Client: How can a binder grip a site where greasy helix side chains lie beside a strand bearing both acidic and basic ones? My target is a putative quinol monooxygenase from Bacillaceae.

Target sequence: MKYGLYGKLVAAEGKRTQLAEIMTNVASFMNEVEGCELYIVNQTDEEPDAICVFEVWKDAEAHQSSLSLETTRNLIAQAKPILEDVQRIHTLETVAGKGIN

Starting minibinder: GKYLSKKEIKKVVKKILEKYAEEAEKAKTDKEENKIGDKWEKELEKVYKKNGLKAKSDDPDDEDGWIYLYPFLFKMYGHKALLKLFDQ

Computed backbone of the complex, before any changes:
Amino acid sequence: MKYGLYGKLVAAEGKRTQLAEIMTNVASFMNEVEGCELYIVNQTDEEPDAICVFEVWKDAEAHQSSLSLETTRNLIAQAKPILEDVQRIHTLETVAGKGIN
Amino acid sequence: GKYLSKKEIKKVVKKILEKYAEEAEKAKTDKEENKIGDKWEKELEKVYKKNGLKAKSDDPDDEDGWIYLYPFLFKMYGHKALLKLFDQ
Repeated sequence: MKYGLYGKLVAAEGKRTQLAEIMTNVASFMNEVEGCELYIVNQTDEEPDAICVFEVWKDAEAHQSSLSLETTRNLIAQAKPILEDVQRIHTLETVAGKGIN
Repeated sequence: GKYLSKKEIKKVVKKILEKYAEEAEKAKTDKEENKIGDKWEKELEKVYKKNGLKAKSDDPDDEDGWIYLYPFLFKMYGHKALLKLFDQ
């Protein structure tokens, strides 16, 4: 049962571009993470400080296990100083999608 | 002095995370879980302040900065992953 996640990262004022660069590195690393099927980083002019992330994982355990990786924790640590908030908007059961297995 | 050692701070942080996990287990929505995360982030900030630590660190390799991540990680990963990581 696929685990989907829609989350929002709110950057400190003036820091969204820097946050987007860090999150680009997170997305690139996810290509090497077992069980991560989709990791898409987005921004919109309607919310100038926000980065929104869509994720699909093989299951919830795969998502939880990614935190055990030192590289995951190091990338999160790089983002934290410029974050104002993290919001888990929806936890989802992913039923279908093009580009995922 | 009156500051806890880093080892003692890690023990206090673990106890706070355990209480955090207990509350989060009862949460019915992601919104409730986010609010619980905000509450316990503030509790950790108090511990850090009392012990001369910054609430946020700019250096990701800083061991003291690393301990600031735990409530933030809870919002992203949930209490099970966080406690598992802490016990390693």

Consultant: It has to cover the nonpolar surface while giving buried polar groups partners in place of water. Initially, binder helix 2 faces the target's strand, helix 3 spans the strand and helices, and helix 4 rests against the helices. All structures and binding effects here are computed, not measured in a laboratory.

Client: Tell me if the binder substitution Glu33Lys compromises binding.

Consultant: Glu33, in helix 2, forms a salt bridge with target Arg88. Reversing its charge greatly strengthens predicted binding, making this the best design so far. Lys33 lies against Arg88 despite their like charges, so charge pairing cannot explain the gain. The helix may sit better: binder Asp30 now presses against target His90 and Thr91, and binder Asn34 hydrogen-bonds to target Gln87.

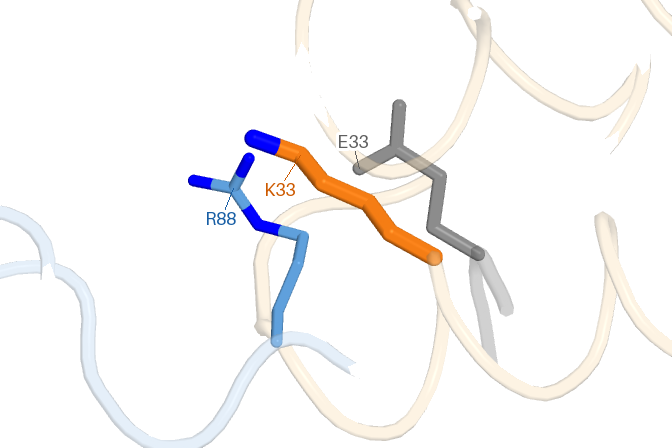
Glu33Lys beside target Arg88, with the old side chain gray, the new one orange and the target's residues blue. Dashes in these pictures mark polar contacts in a single prediction; the text counts only contacts that most of the models share.

Client: Do Pro60Leu and Trp66Met confer improved recognition of the target?

Consultant: Pro60, in a loop, has no lasting target contact, while Trp66, in helix 3, covers target Arg73, Ile76 and Ala77. Predicted recognition improves, and both substitutions stay. Leu60 also lacks a partner, Met66 retains Ile76 and Ala77, and binder Asp58 gains a salt bridge to target Lys80. Flexible methionine may let the loop settle closer, but either substitution could be responsible.

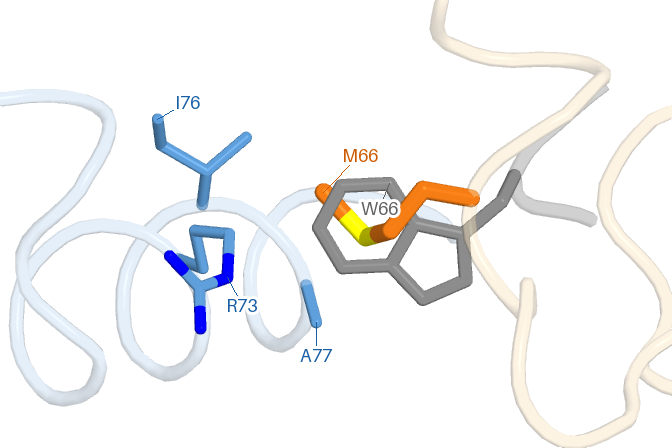
Trp66Met with target Arg73, Ile76 and Ala77.

Client: Any binding penalty from Asp30Trp with Phe72Trp?

Consultant: Asp30, in helix 2, pairs with target Arg88, touches His90 and hydrogen-bonds to Thr91's side chain and backbone. Phe72, in helix 3, lies along target Leu83 through Val86. Yes, a large penalty is predicted. Trp30 loses the salt bridge and backbone bond, and Trp72 reaches only Leu83 and Val86. Either bulky ring may fit poorly.

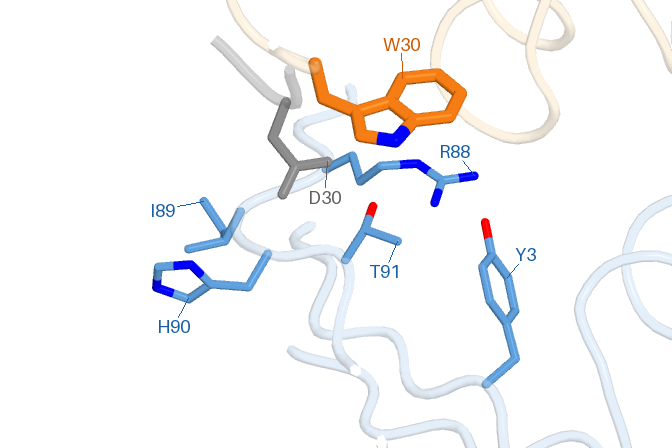
Asp30Trp with target Arg88, Ile89, His90 and Thr91.

Client: Is the Lys75Arg, Tyr77Phe mutant an improvement or a regression over the best design so far?

Consultant: In helix 3, Lys75 forms a salt bridge with target Asp85 and hydrogen bonds with Val86 and Arg88, while Tyr77 touches target His63, Leu67 and Ile76. A large predicted regression. Phe77 keeps those neighbors, but Arg75 loses the bond to Val86's backbone, and binder Asp30 loses its salt bridge. Arginine's broader tip may disturb the fit along the strand.

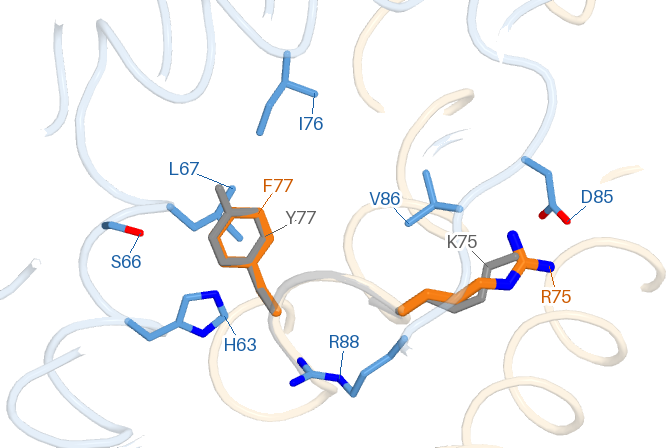
Lys75Arg and Tyr77Phe with target His63, Leu67, Ile76, Asp85, Val86 and Arg88.

Client: Is the Leu69Phe, Tyr77Phe mutant a stronger binder?

Consultant: Binder Leu69, in helix 3, rests on target Lys80, and Tyr77 sits as before. Yes, it is predicted to be stronger, and both substitutions carry forward. Phe69 also reaches target Leu83, perhaps burying more nonpolar surface, while Phe77 touches target Leu67 and Ile76. Neither earns sole credit, but this points to Arg75 as the previous mutant's likelier problem.

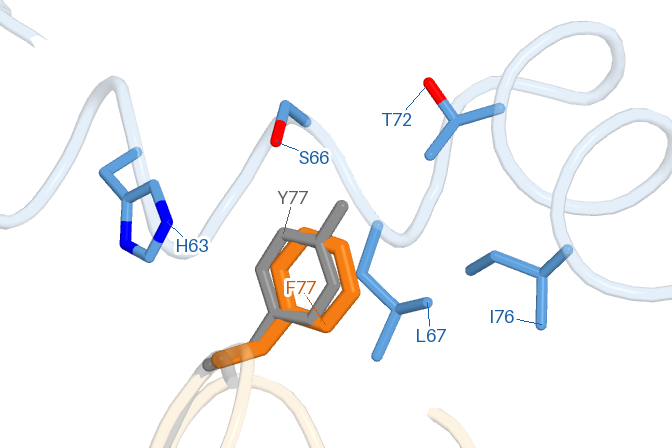
Tyr77Phe with target His63, Leu67 and Ile76.

Client: Tell me if Phe72His compromises binding.

Consultant: Phe72 spans target Leu83, Glu84, Asp85 and Val86. Yes, modelled binding is compromised. His72 touches only Val86, suggesting that a smaller, more polar ring covers this stretch less well.

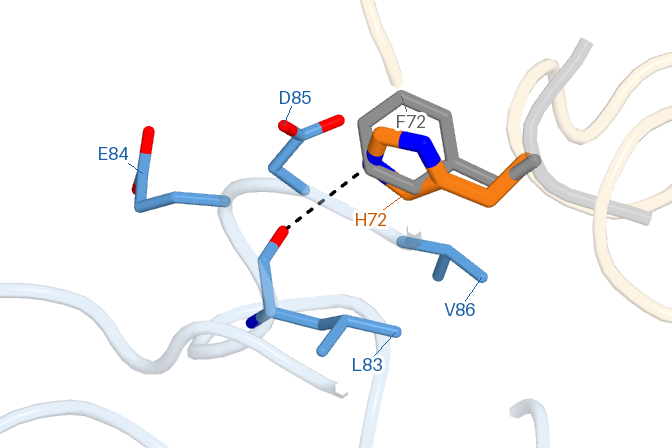
Phe72His with target Leu83, Glu84, Asp85 and Val86.

Client: Does Asp30Val improve recognition?

Consultant: Asp30 holds target Arg88 by charge and Thr91 by hydrogen bonds. No, predicted recognition worsens sharply. Val30 nestles against target Arg88, Ile89 and His90 but makes none of those polar bonds. As this substitution comes alone, it suggests that nonpolar contact cannot replace the carboxylate.

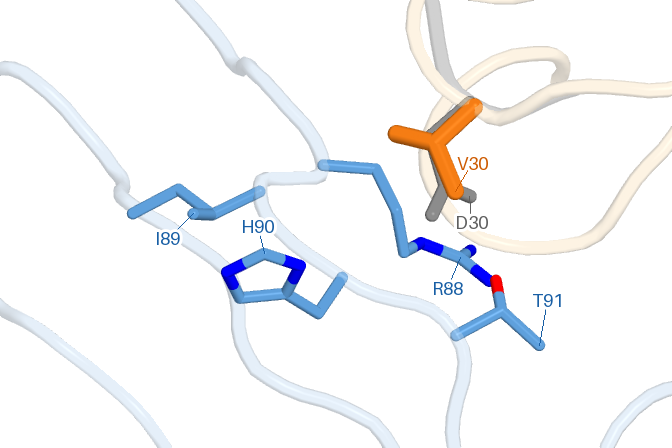
Asp30Val with target Arg88, Ile89, His90 and Thr91.

Client: Any penalty from Asp30Ser with Phe69Gly?

Consultant: Asp30 has those same bonds, and Phe69 covers target Lys80 and Leu83. Yes, a heavy computed penalty. Ser30 keeps only the bond to target Thr91's backbone, and Gly69 merely grazes Lys80. Losing the charge and losing the ring could both matter, and glycine may also loosen the helix.

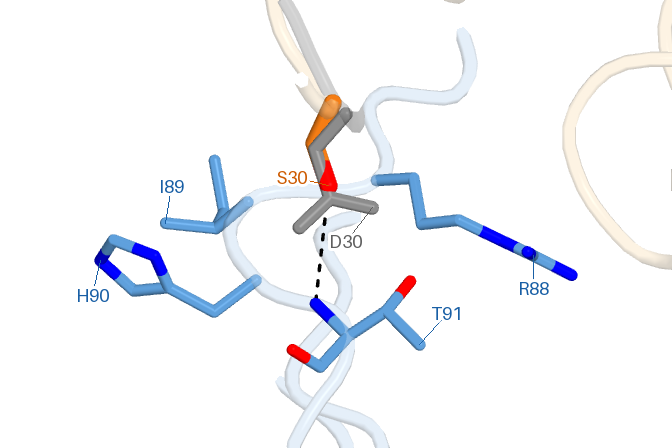
Asp30Ser with target Arg88, Ile89, His90 and Thr91.

Client: Is Asp30Leu with Phe77Tyr an improvement or a regression?

Consultant: Asp30 bonds to target Arg88 and Thr91, while Phe77 meets target Leu67 and Ile76. A large regression is predicted. Leu30 makes the same contacts as valine, and Tyr77 trades Ile76 for target His63. Leucine roughly shares aspartate's shape, so the missing polar bonds are a likely cause, though tyrosine may contribute.

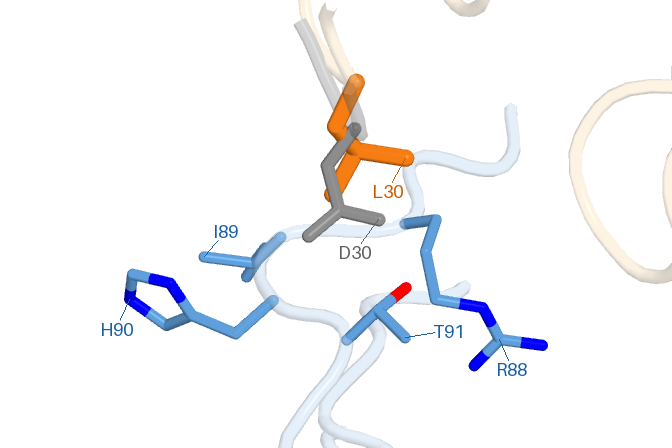
Asp30Leu with target Arg88, Ile89, His90 and Thr91.

Client: Is the Lys33Tyr, Phe77Leu mutant a stronger binder?

Consultant: Lys33 lies against target Arg88, and Phe77 against target Leu67 and Ile76. No, it is expected to be much weaker. Tyr33 still touches Arg88, but binder Asp30 loses its salt bridge, and Leu77 retains only Leu67. The damage could arise at either patch.

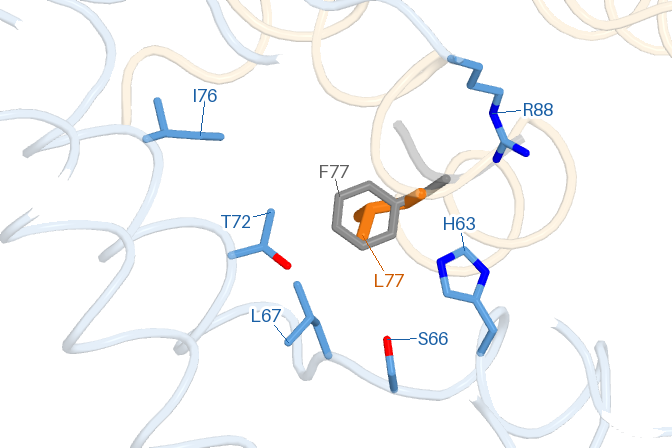
Phe77Leu with target His63, Leu67 and Ile76.

Client: Tell me if Lys56His with Phe77Thr compromises binding.

Consultant: Lys56, in a loop, pairs with target Glu84 and hydrogen-bonds to Leu83's backbone, while Phe77 bridges target Leu67 and Ile76. Yes, predicted binding suffers badly. His56 bonds instead to target Lys80's backbone, and Thr77 touches target His63 and Leu67. The lost salt bridge and the smaller nonpolar surface are both plausible causes.

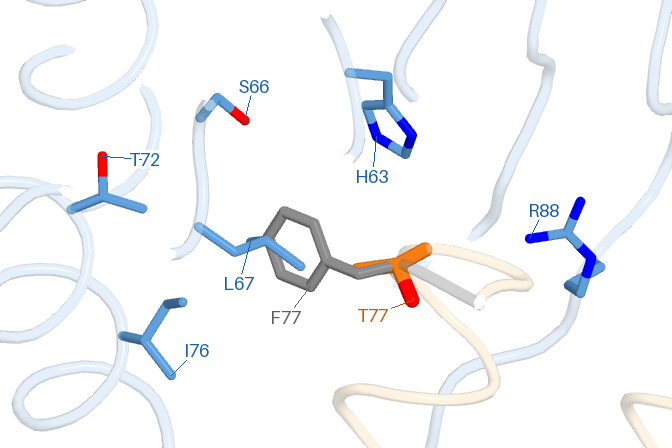
Phe77Thr with target His63, Leu67 and Ile76.

Client: Do Asp64Val and Phe77Tyr confer improved recognition?

Consultant: Asp64, in helix 3, has no stable target partner, and Phe77 again meets target Leu67 and Ile76. No, modelled recognition worsens. Val64 finds no partner either, Tyr77 adds target His63, and binder Asp61 loses a salt bridge to target Lys80. That loss or the cost of burying a hydroxyl might explain it.

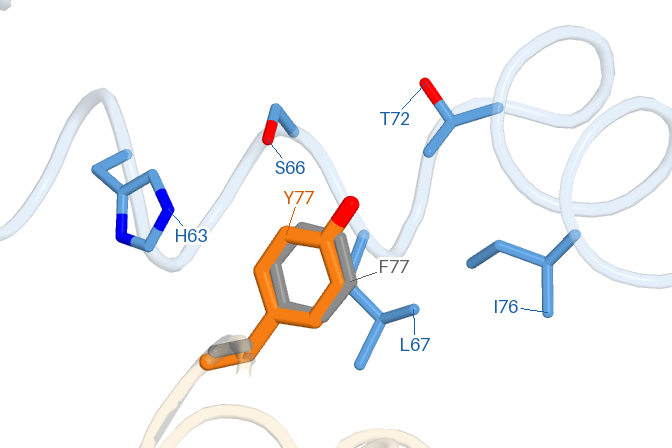
Phe77Tyr with target His63, Leu67 and Ile76.

Client: Any binding penalty from Ala21Leu with Glu41Gln?

Consultant: Ala21, in helix 1, makes no sustained target contact, while Glu41, in helix 2, sits near the likewise negative target Asp85. No penalty; the prediction is a bonus, and both are kept. Leu21 remains without a partner, and Gln41 hydrogen-bonds to target Glu84's backbone. The neutral amide plausibly replaces repulsion with attraction, although leucine could help within the binder.

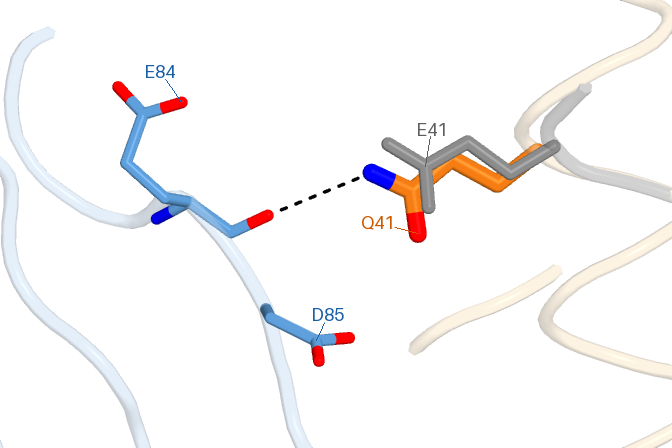
Glu41Gln with target Glu84 and Asp85.

Client: Is Asp58Trp an improvement or a regression?

Consultant: In the best design so far, this loop aspartate has no persistent target contact. A large predicted regression. Trp58 has none either, so local contacts don't explain it. Binder Met66, Phe77 and Leu85 lose touch with target Arg73, His63 and Ser68 respectively, which may reflect a wider shift.

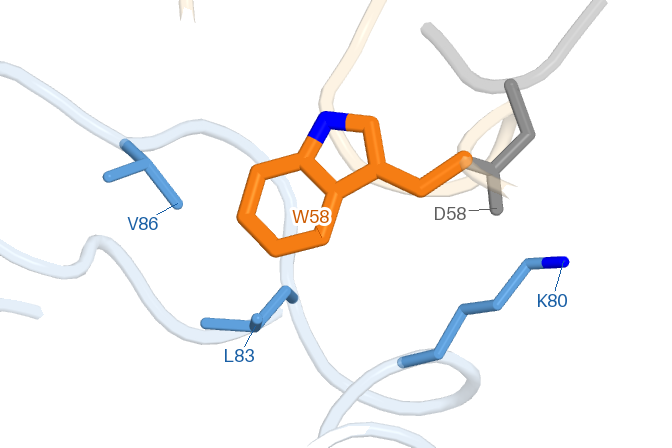
Asp58Trp with target Lys80, Leu83 and Val86, the old binder overlaid on the new pose.

Client: Is the Lys56Arg, Gly65Ala mutant a stronger binder?

Consultant: Lys56 touches target Lys80 and bonds to Leu83 and Glu84, while Gly65, in helix 3, just brushes target Ile76. Yes, it is computed to be stronger, and both stay. Arg56 still lies against Lys80 but bonds instead to target Pro81's backbone, and Ala65 skims Ile76 and Lys80. Arginine's reach or alanine's preference for helices could account for the gain.

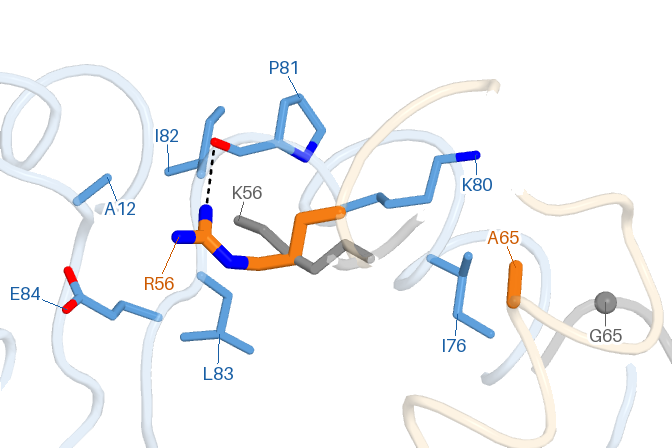
Lys56Arg and Gly65Ala with target Ile76, Lys80, Pro81, Leu83 and Glu84.

Client: Tell me if Asn34Tyr with Gln88Phe compromises binding.

Consultant: Asn34, in helix 2, hydrogen-bonds to target Gln87 and Arg88's backbone, while the binder's terminal Gln88 bonds to target Leu69's backbone. Yes, predicted binding is severely compromised. Tyr34 keeps the Arg88 bond but loses the one to Gln87, and Phe88 has no settled contact. Either lost amide could be responsible.

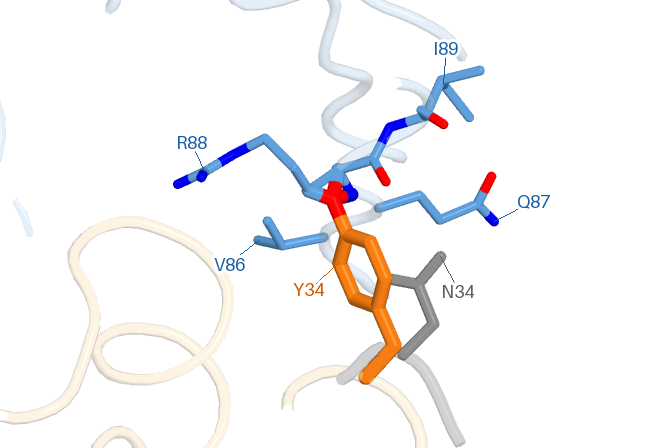
Asn34Tyr with target Val86, Gln87, Arg88 and Ile89.

Client: Which design comes out best overall?

Consultant: The one carrying Ala21Leu, Glu33Lys, Glu41Gln, Lys56Arg, Pro60Leu, Gly65Ala, Trp66Met, Leu69Phe and Tyr77Phe. It is predicted to bind far better than the start, with a confidently modelled interface.

Final sequence: GKYLSKKEIKKVVKKILEKYLEEAEKAKTDKEKNKIGDKWQKELEKVYKKNGLKARSDDLDDEDAMIYFYPFLFKMFGHKALLKLFDQ

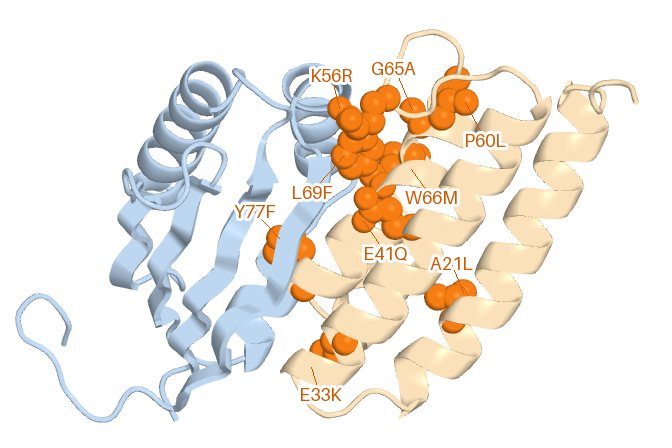
The final complex, with the target pale blue, the binder pale orange and side chains that differ from the start as orange spheres.

Client: What does this target want from a binder?

Consultant: Along the target's strand, the predictions favor precise polar partners: binder Asp30 for target Arg88 and Thr91, and probably binder Asn34 for target Gln87, Lys75 for target Asp85 and Val86, and neutral Gln41 beside target Glu84 and Asp85. They also favor lysine over glutamate at binder position 33, despite the nearby positive charge.

For nonpolar coverage, they favor binder Phe72 over target Leu83 through Val86. Paired substitutions give less direct support to binder Phe77 against target Leu67, Met66 and Phe69 around target Ile76, and Arg56 beside target Pro81.

They argue against removing the binder's carboxylate at 30 or placing histidine at 72 or tryptophan at 58, and, less certainly, against glycine at 69, arginine at 75 or a nonaromatic side chain at 77.